# Designing a minibinder against SpcU

The target is SpcU from Paludibacterium yongneupense, possibly a single domain of it: MSAAAGPRGEFRLQSPDGRSLALLPGAQQGDWVLLMRLGPCPSTPGQGVVLLLLQANSPFSDLAPVRLTADGAGELALWVGVRDGPGSAAALDDGCRKLSIAHAYFARVLNATAAAKAAESARSRHRRLGWS

The starting design is a minibinder of 72 residues: FFDELTEEEKEAVFKVLREVYPDARKLYTVEDEKERKRIFEKVAKKLKKVFDKIGKIKLVPVEKGSNFPPGN

Structure prediction before any mutation:
């Protein structure tokens, strides 16, 4: 948790159906970032999950231009840039659509990892109790 | 998310984003907490005015501080 708690340029947008996006200024003049949070990074991801997370930022990914990142607290997030200029309205729609698709996909991947870990722990408890 | 906005509404969003970008960017570098809060509220007010007029997307309070600086 940051010691200098307070707003850091993040603004939150909410749709009528309750979906939320974070909006932050980007690095270049006039650029903005749309961001959706995924939650904490798994502490012990399997090798396949590590590769998938690294591949998410490939320029050849079907999710381009969506990027995966983590904040200073280790919270995973997906983001897409928003640039003013020709085609910006269409790019905004496309970016938000891909962001939502990527978010649903990675949320599912991370949930499956948590479920597998929970199942492993349950099997270990079962073995410890002498059932197998 | 934004696909329900008309072209005119999207233009209004881009206009206000362009207008507030310089102040919004300062939020990453200004160290004085009072000044940072003043700038945040100034930007938020301008954004909220536009989004409230459109009425399809709301600017909502941030419950936690953010640790997401944008890229380099």
């Amino acid at each position: 948790m940051s010691a200098a708690a307070g707003p850091r340029g993040e603004f939150r947008l909410q749709s009528p159906d309750g979906r939320s996006l974070a909006l932050l200024p980007g690095a270049q003049q006039g650029d903005w970032v749309l961001l959706m949070r995924l939650g904490p990074c798994p502490s012990t991801p399997g090798q396949g999950v590590v590769l998938l997370l690294l591949q998410a930022n490939s320029p050849f990914s079907d999710l381009a231009p969506v990027r995966l990142t983590a904040d200073g607290a280790g919270e995973l997030a997906l983001w897409v840039g928003v640039r003013d200029g020709p085609g910006s309205a269409a790019a905004l729609d496309d970016g938000c659509r891909k962001l939502s698709i990527a978010h649903a996909y990675f949320a599912r991947v991370l949930n499956a990892t948590a479920a597998a870990k929970a199942a492993e722990s349950a099997r270990s408890r079962h073995r410890r109790l002498g059932w197998s | 998310f934004f696909d329900e906005l008309t072209e005119e509404e999207k233009e209004a969003v881009f206009k206000v984003l362009r207008e507030v970008y310089p102040d919004a960017r300062k939020l990453y570098t200004v160290e004085d907490e009072k000044e940072r809060k003043r700038i945040f509220e100034k930007v938020a007010k301008k954004l909220k005015k536009v989004f409230d007029k459109i009425g399809k997307i709301k600017l909502v309070p941030v419950e936690k501080g953010s640790n997401f600086p944008p890229g380099n």

The site has several parts. The binder's N-terminus lies near target Leu13, Leu21 and Leu92. Its first helix runs past target Pro25 and Trp32 and the region from Asp84 to Asp93, and its second helix covers target Phe11. A short binder strand pairs with the target strand around Arg12, and the tail reaches target Leu35 and Asp71.

All structures and effects described here are computed, and none is measured. Each step makes substitutions in the template, the best design so far, and is compared with it.

Step 1. Ala24Glu + Ser66Ala is likely a wash, so the template stays. In the first helix, Glu24 keeps alanine's contacts with target Pro25 and Trp32 and also reaches Phe11. In the tail, Ala66 lacks the hydroxyl that bonded to target Glu10 and loses steady contact. Either both changes matter little or they cancel.

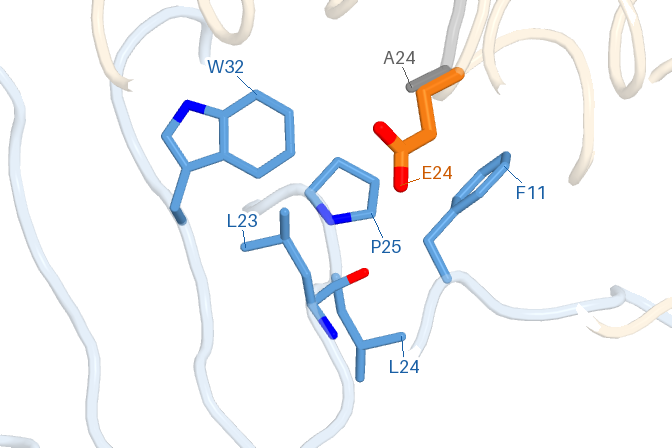
Ala24Glu near target Phe11, Pro25 and Trp32, with the old side chain gray, the new one orange and target residues blue. The close-ups each come from a single predicted structure, whose polar contacts are dashed; the description keeps to bonds found in a majority of the models.

Step 2. Val13Ile + Val60Ile raises predicted affinity and becomes the template. Position 13, in the first helix, has no steady target contact before or after. In the strand, Ile60 keeps the backbone hydrogen bond to target Arg12 and the contact with Gln14, but stops packing against Arg12. Isoleucine retains the branched shape that suits a strand, though these contacts do not explain the gain or show which substitution supplies it.

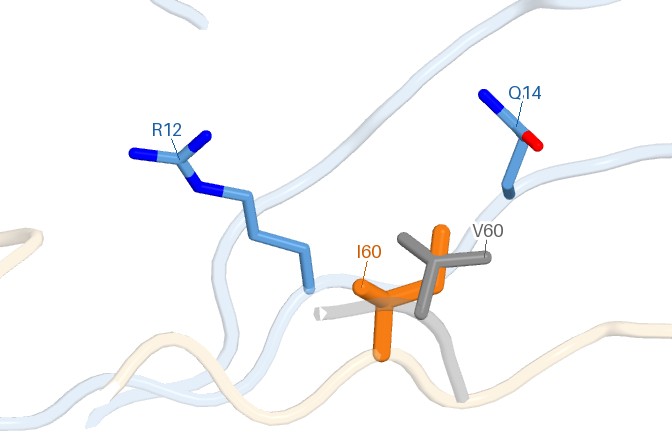
Val60Ile beside target Arg12 and Gln14.

Step 3. The Phe14Leu + Tyr21His variant is predicted to bind about as tightly as the template and is not kept. Both positions are in the first helix. Phe14 touches target Val82, Asp84, Ser88 and Leu92, whereas leucine reaches only Ser88 and Ala89. His21 still rests on target Pro25 and Trp32, preserves tyrosine's hydrogen bonds to the backbone of Gly26 and Gln28, and adds bonds to Gly30 and Asp31. One polar ring seems able to replace another here.

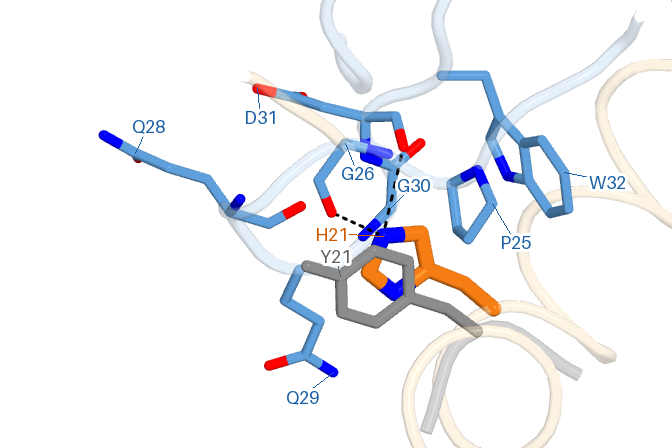
Tyr21His with target Trp32 and the loop from Pro25 to Asp31.

Step 4. Phe1Met + Val62Ile is likely an improvement and is carried forward. At the N-terminus, Met1 keeps phenylalanine's contacts with target Leu13, Gln14, Ser15, Arg19 and Leu21 but leaves Cys96, while binder Phe2 gains contact with target Leu34. Ile62, like valine, pairs with the backbone of target Glu10 and lies against Arg12. A flexible methionine may let the terminus settle better, although the pair does not separate the two effects.

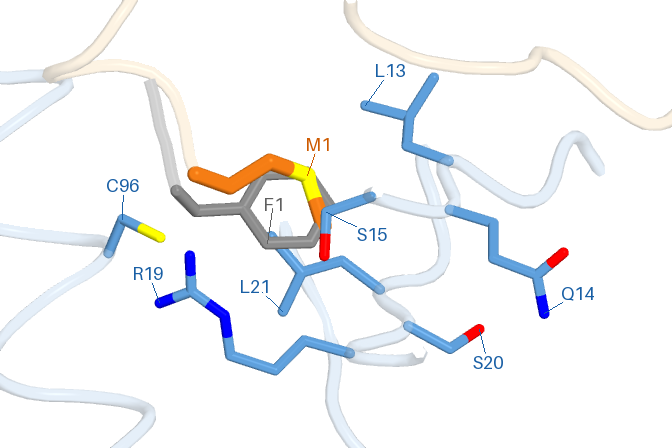
Phe1Met among target Leu13, Arg19, Leu21 and Cys96.

Step 5. Pro61Met + Phe68Tyr lowers predicted affinity and is dropped. Met61 leans on target Phe11, which proline only grazed, but neighboring Leu59 loses its contacts with target Phe11 and Leu13. In the tail, Tyr68 hydrogen-bonds to the backbone of target Glu75 and gives up phenylalanine's contacts with Arg37, Thr69 and Ala70. The hydroxyl may pull the ring out of place, or removing proline may disturb the strand.

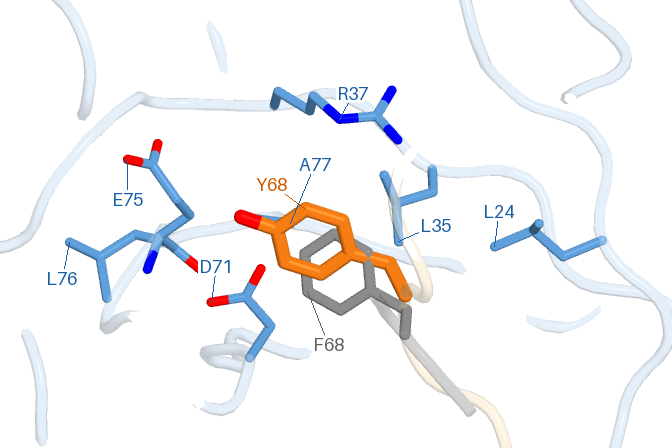
Phe68Tyr near target Leu35, Arg37, Asp71 and Glu75.

Step 6. With Arg18Asn + Leu59Ala, the modelled complex is about as tight as before, and the template stands. In the first helix, a salt bridge from Arg18 to target Asp84 becomes a neutral hydrogen bond. In the strand, Ala59 gives up leucine's packing on target Phe11 and Leu13. Neither the charge pair nor this packing appears essential.

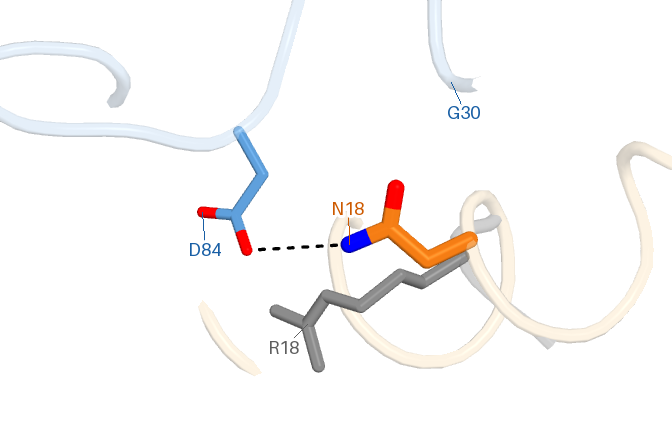
Arg18Asn with target Gly30 and Asp84.

Step 7. Met1Leu + Glu63Phe is likely a setback and is discarded. Leu1 touches target Ser15 and Leu21 but loses Leu13, Gln14 and Arg19. Just past the strand, Phe63 keeps the backbone bond to target Gly9 and finds nothing for its ring to pack against. Leucine's shorter, branched chain may fit poorly, and trading a charge for an unpartnered ring could also cost something.

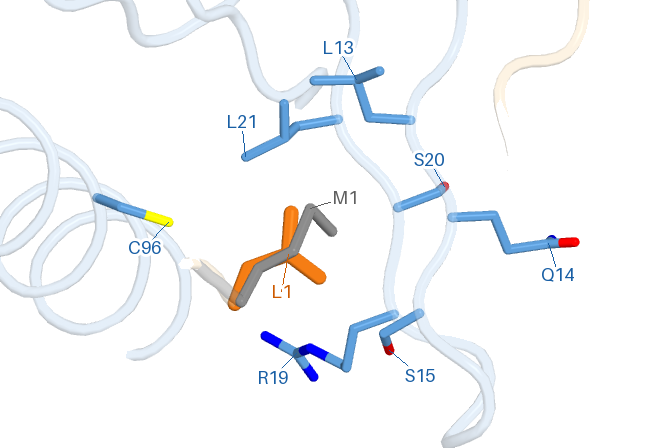
Met1Leu near target Leu13, Ser15, Arg19 and Leu21.

Step 8. Phe14Ala + Lys64Tyr leaves predicted affinity about unchanged, so the template stays. Ala14, like leucine earlier, touches only target Ser88 and Ala89. In the tail, Lys64 rested on target Pro7, whereas Tyr64 lies along Arg8 to Glu10 and hydrogen-bonds with Arg8, Glu10 and Arg37. Those gains may offset the lost ring, or position 14 may simply need little bulk.

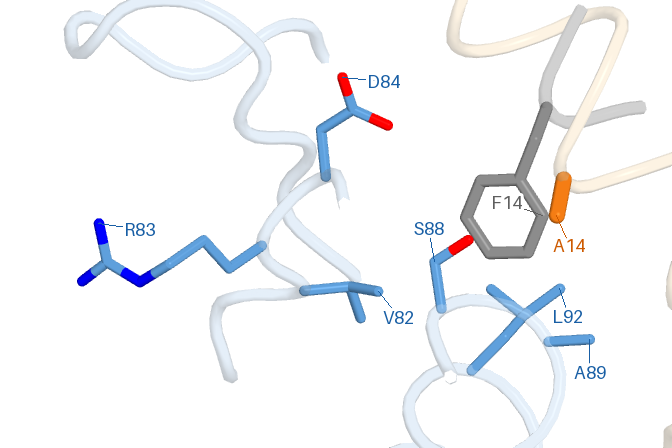
Phe14Ala facing target Val82, Ser88, Ala89 and Leu92.

Step 9. The Leu27Ala variant is predicted to bind more tightly and becomes the template. In this template Leu27, in the first helix, only brushes target Arg8, and alanine makes no steady contact. Elsewhere, binder Asn67 gains a backbone bond to target Gly72 and contact with Ala73, while binder Arg25 shifts from target Pro25 and Gly26 to Ala27. This substitution alone earns the credit, but its effect looks indirect: less bulk may let nearby segments settle.

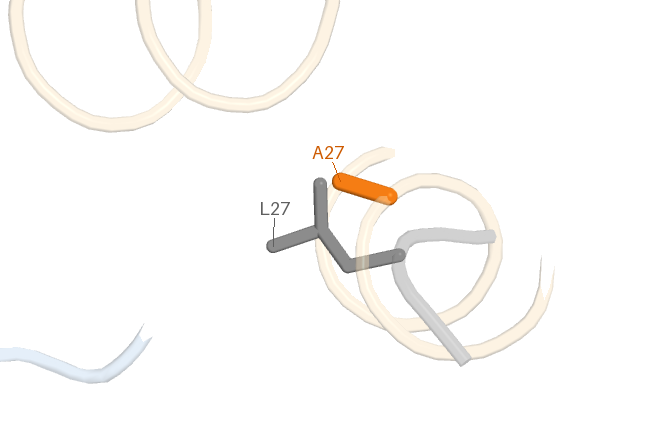
Leu27Ala, with no target residue close enough to be drawn.

Step 10. Phe40Leu is likely a setback and is not kept. From the second helix, Phe40 covers target Gly9, Glu10 and Phe11. Leucine touches Ala5 and Gly9 instead, and the whole binder shifts, with even Met1 and Phe2 losing contacts. The broad ring probably helps fix the binder's position over target Phe11.

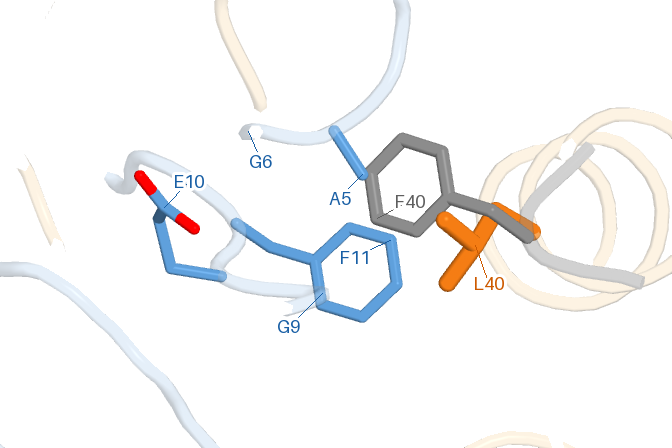
Phe40Leu near target Ala5, Gly9, Glu10 and Phe11.

Step 11. Phe14Leu + Val20Thr has little effect on predicted affinity, and the template stands. Leu14 again reaches only target Ser88 and Ala89. Further along the helix, threonine is similar in shape to Val20 but more polar, and it hardly meets target Trp32, where valine packed. Together with steps 3 and 8, this suggests that the ring at position 14 is dispensable.

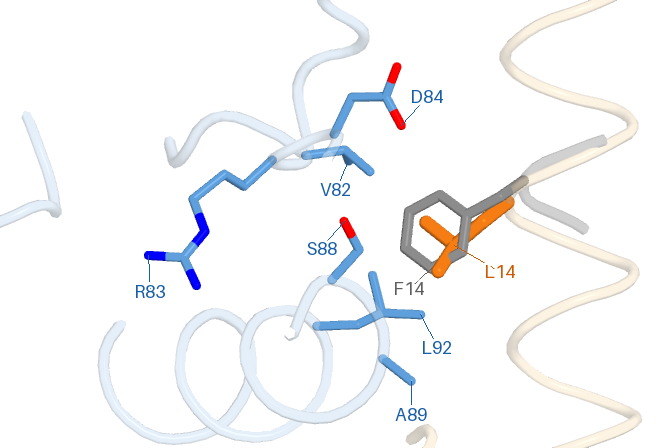
Phe14Leu facing target Val82, Ser88, Ala89 and Leu92.

Step 12. The complex with Met1Phe + Asp3Ile is predicted to be weaker, so both are dropped. Phe1 keeps most of methionine's contacts but misses target Ser20. Ile3 loses the hydrogen bond that the Asp3 backbone made to target Asp93. The result agrees with a preference for methionine at position 1, though a bulky hydrophobic residue beside the target's aspartate could also be responsible.

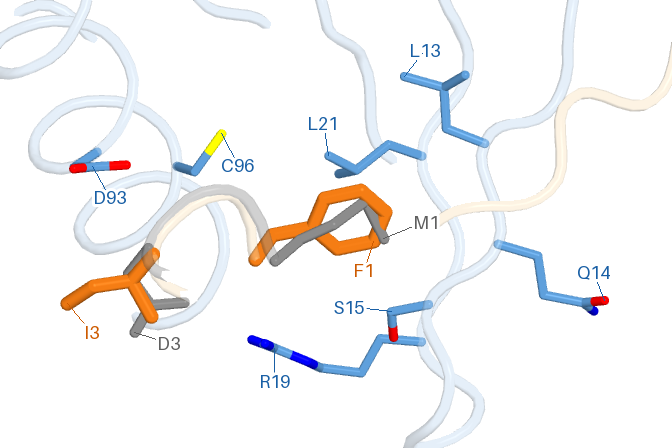
Met1Phe + Asp3Ile near target Leu13, Arg19, Leu21 and Asp93.

Step 13. Tyr21Glu + Lys58Met is likely a setback and is discarded. Glu21 touches only target Gln29 and Trp32, losing the packing on Pro25 and the bonds to the Gly26 and Gln28 backbone. Binder Leu17 also loses its hydrogen bond to target Trp32. In the strand, Met58 preserves the backbone pairing with target Gln14. Position 21 is the likelier cause, since glutamate has no ring and cannot donate hydrogen bonds to backbone carbonyls.

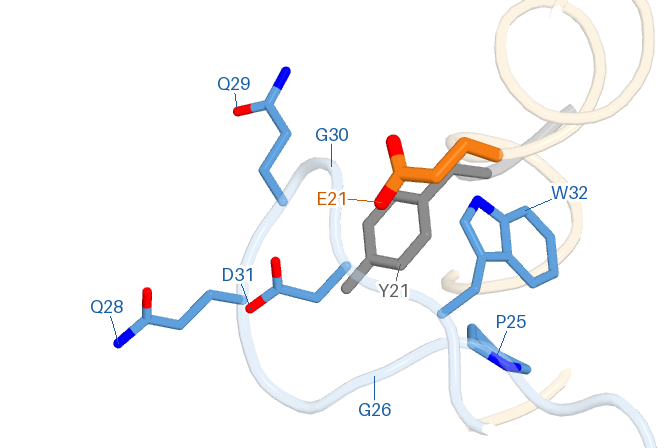
Tyr21Glu with target Pro25, Gly26, Gln28, Gln29 and Trp32.

Step 14. Leu59Ser keeps predicted affinity about the same and is not carried forward. The small, polar serine only skims target Phe11, Arg12 and Leu13, where leucine packed on Phe11 and Leu13. Made alone, this substitution supports the inference from step 6 that the side chain at position 59 contributes little.

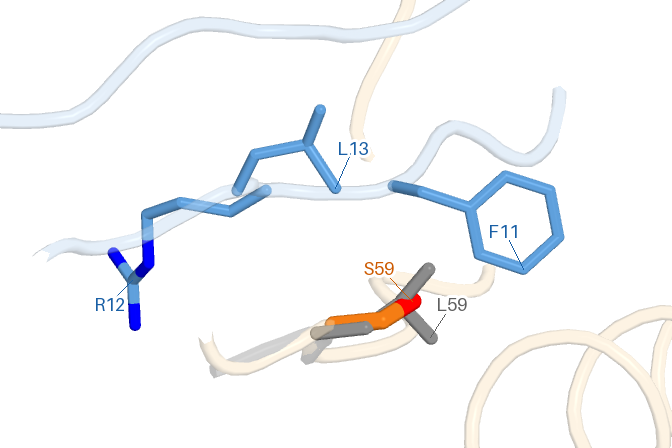
Leu59Ser beside target Phe11, Arg12 and Leu13.

Step 15. The Tyr21Val + Lys64Tyr variant is predicted to bind less tightly, and the template stays. Val21 reaches only target Gly30, giving up Pro25, Trp32 and the hydrogen bonds to the loop. Tyr64 this time merely rests on target Pro7, as lysine does. Histidine was tolerated at position 21 while the glutamate and valine variants fell back, which points to a need for a hydrogen-bonding ring.

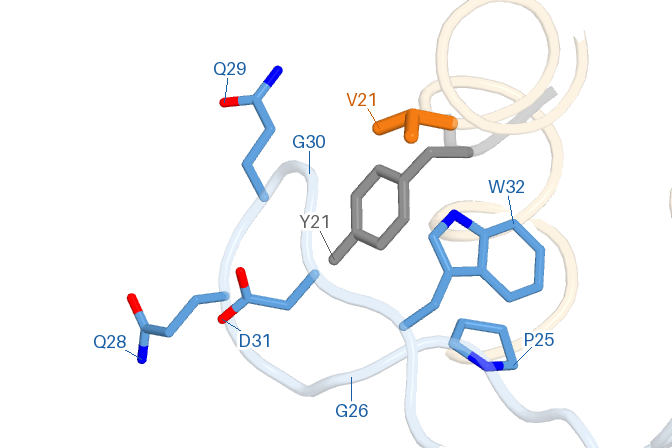
Tyr21Val with target Pro25, Gly30 and Trp32.

Step 16. Arg36Phe + Glu63Arg is likely a setback and is dropped. In the second helix, Phe36 keeps arginine's contact with target Arg8 and removes a pairing of like charges. However, Arg63 loses the backbone bond to target Gly9, and binder Tyr28 and Gly65 lose theirs to target Arg8. Introducing a new positive charge nearby may unsettle this segment, outweighing any relief at position 36.

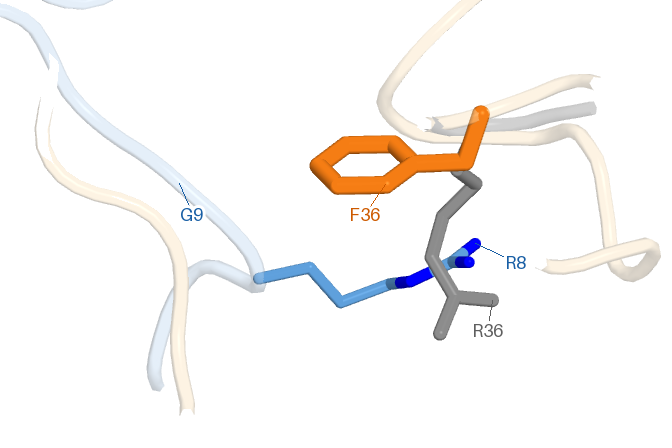
Arg36Phe beside target Arg8 and Gly9.

Step 17. Asn67Gln makes little difference to predicted affinity and is not kept. In the tail, glutamine retains the contacts with target Asp71 and Ala73 and the bond to Gly72. That bond joins backbone to backbone, so a slightly longer amide side chain need not disturb it.

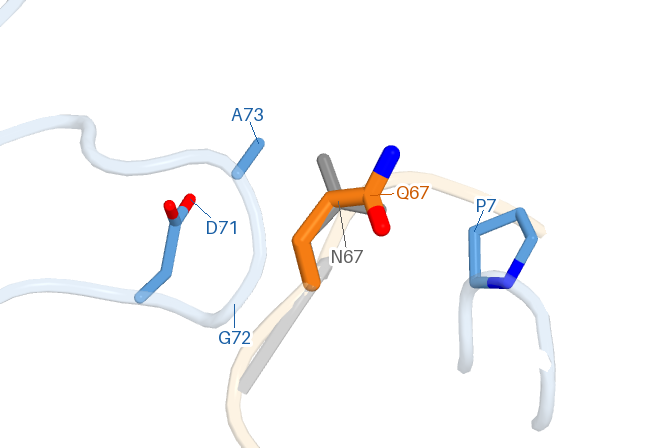
Asn67Gln near target Asp71, Gly72 and Ala73.

Step 18. With Asp3Ser + Ile62Val, predicted binding is about as tight as the template's, and the template stands. Ser3 keeps its backbone bond to target Asp93. Val62, like isoleucine, pairs with target Glu10 and packs on Arg12. Since valine returns at no evident cost, methionine is the more plausible source of the gain in step 4.

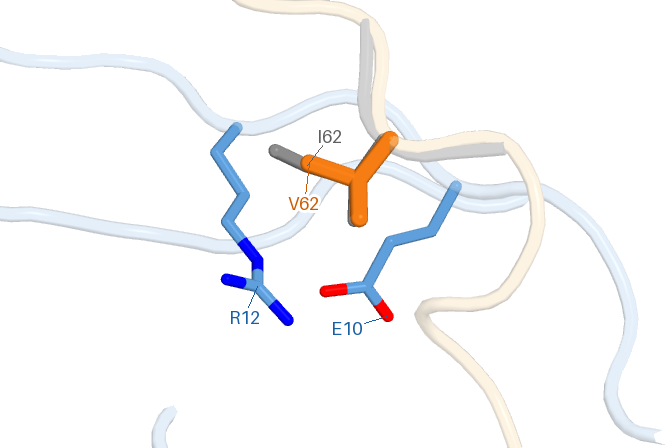
Ile62Val beside target Glu10 and Arg12.

The best design is the template from step 9, carrying Phe1Met + Val13Ile + Leu27Ala + Val60Ile + Val62Ile. It is predicted to bind far better than the start, and its interface is modelled with confidence.

Its sequence is: MFDELTEEEKEAIFKVLREVYPDARKAYTVEDEKERKRIFEKVAKKLKKVFDKIGKIKLIPIEKGSNFPPGN

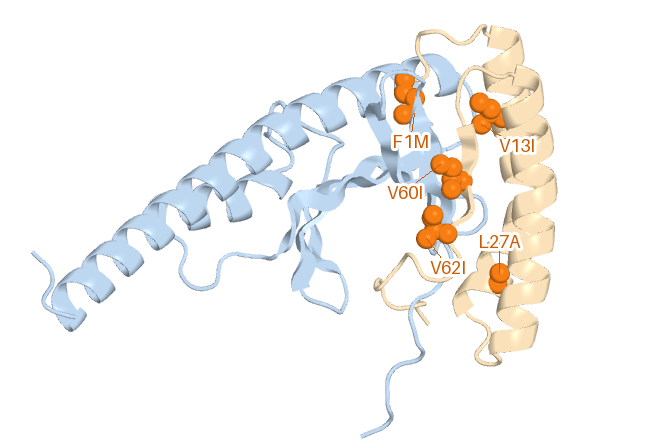
The final complex, with the target pale blue, the binder pale orange and side chains that differ from the start shown as orange spheres.

For this target, the predictions favor phenylalanine at binder position 40, over target Phe11, and a small residue at position 27. Each has the support of a single substitution. Paired substitutions suggest a flexible methionine at position 1, against target Leu13 and Leu21, and a hydrogen-bonding ring, tyrosine or histidine, at position 21 beside target Pro25 and Trp32.

The favored design also pairs its backbone from Lys58 to Glu63 with the target's from Gln14 to Gly9, with branched hydrophobic residues at binder positions 60 and 62. Binder Phe2, Leu17, Phe68 and the second helix add hydrophobic packing, though most of it is untested. Positions 14, 18, 20, 59 and 67 appear tolerant of the replacements tried.

The predictions argue against leucine at position 40 and against losing the ring at 21. Less firmly, they disfavor leucine or phenylalanine at 1, isoleucine at 3, phenylalanine or arginine at 63, and methionine at 61 combined with tyrosine at 68.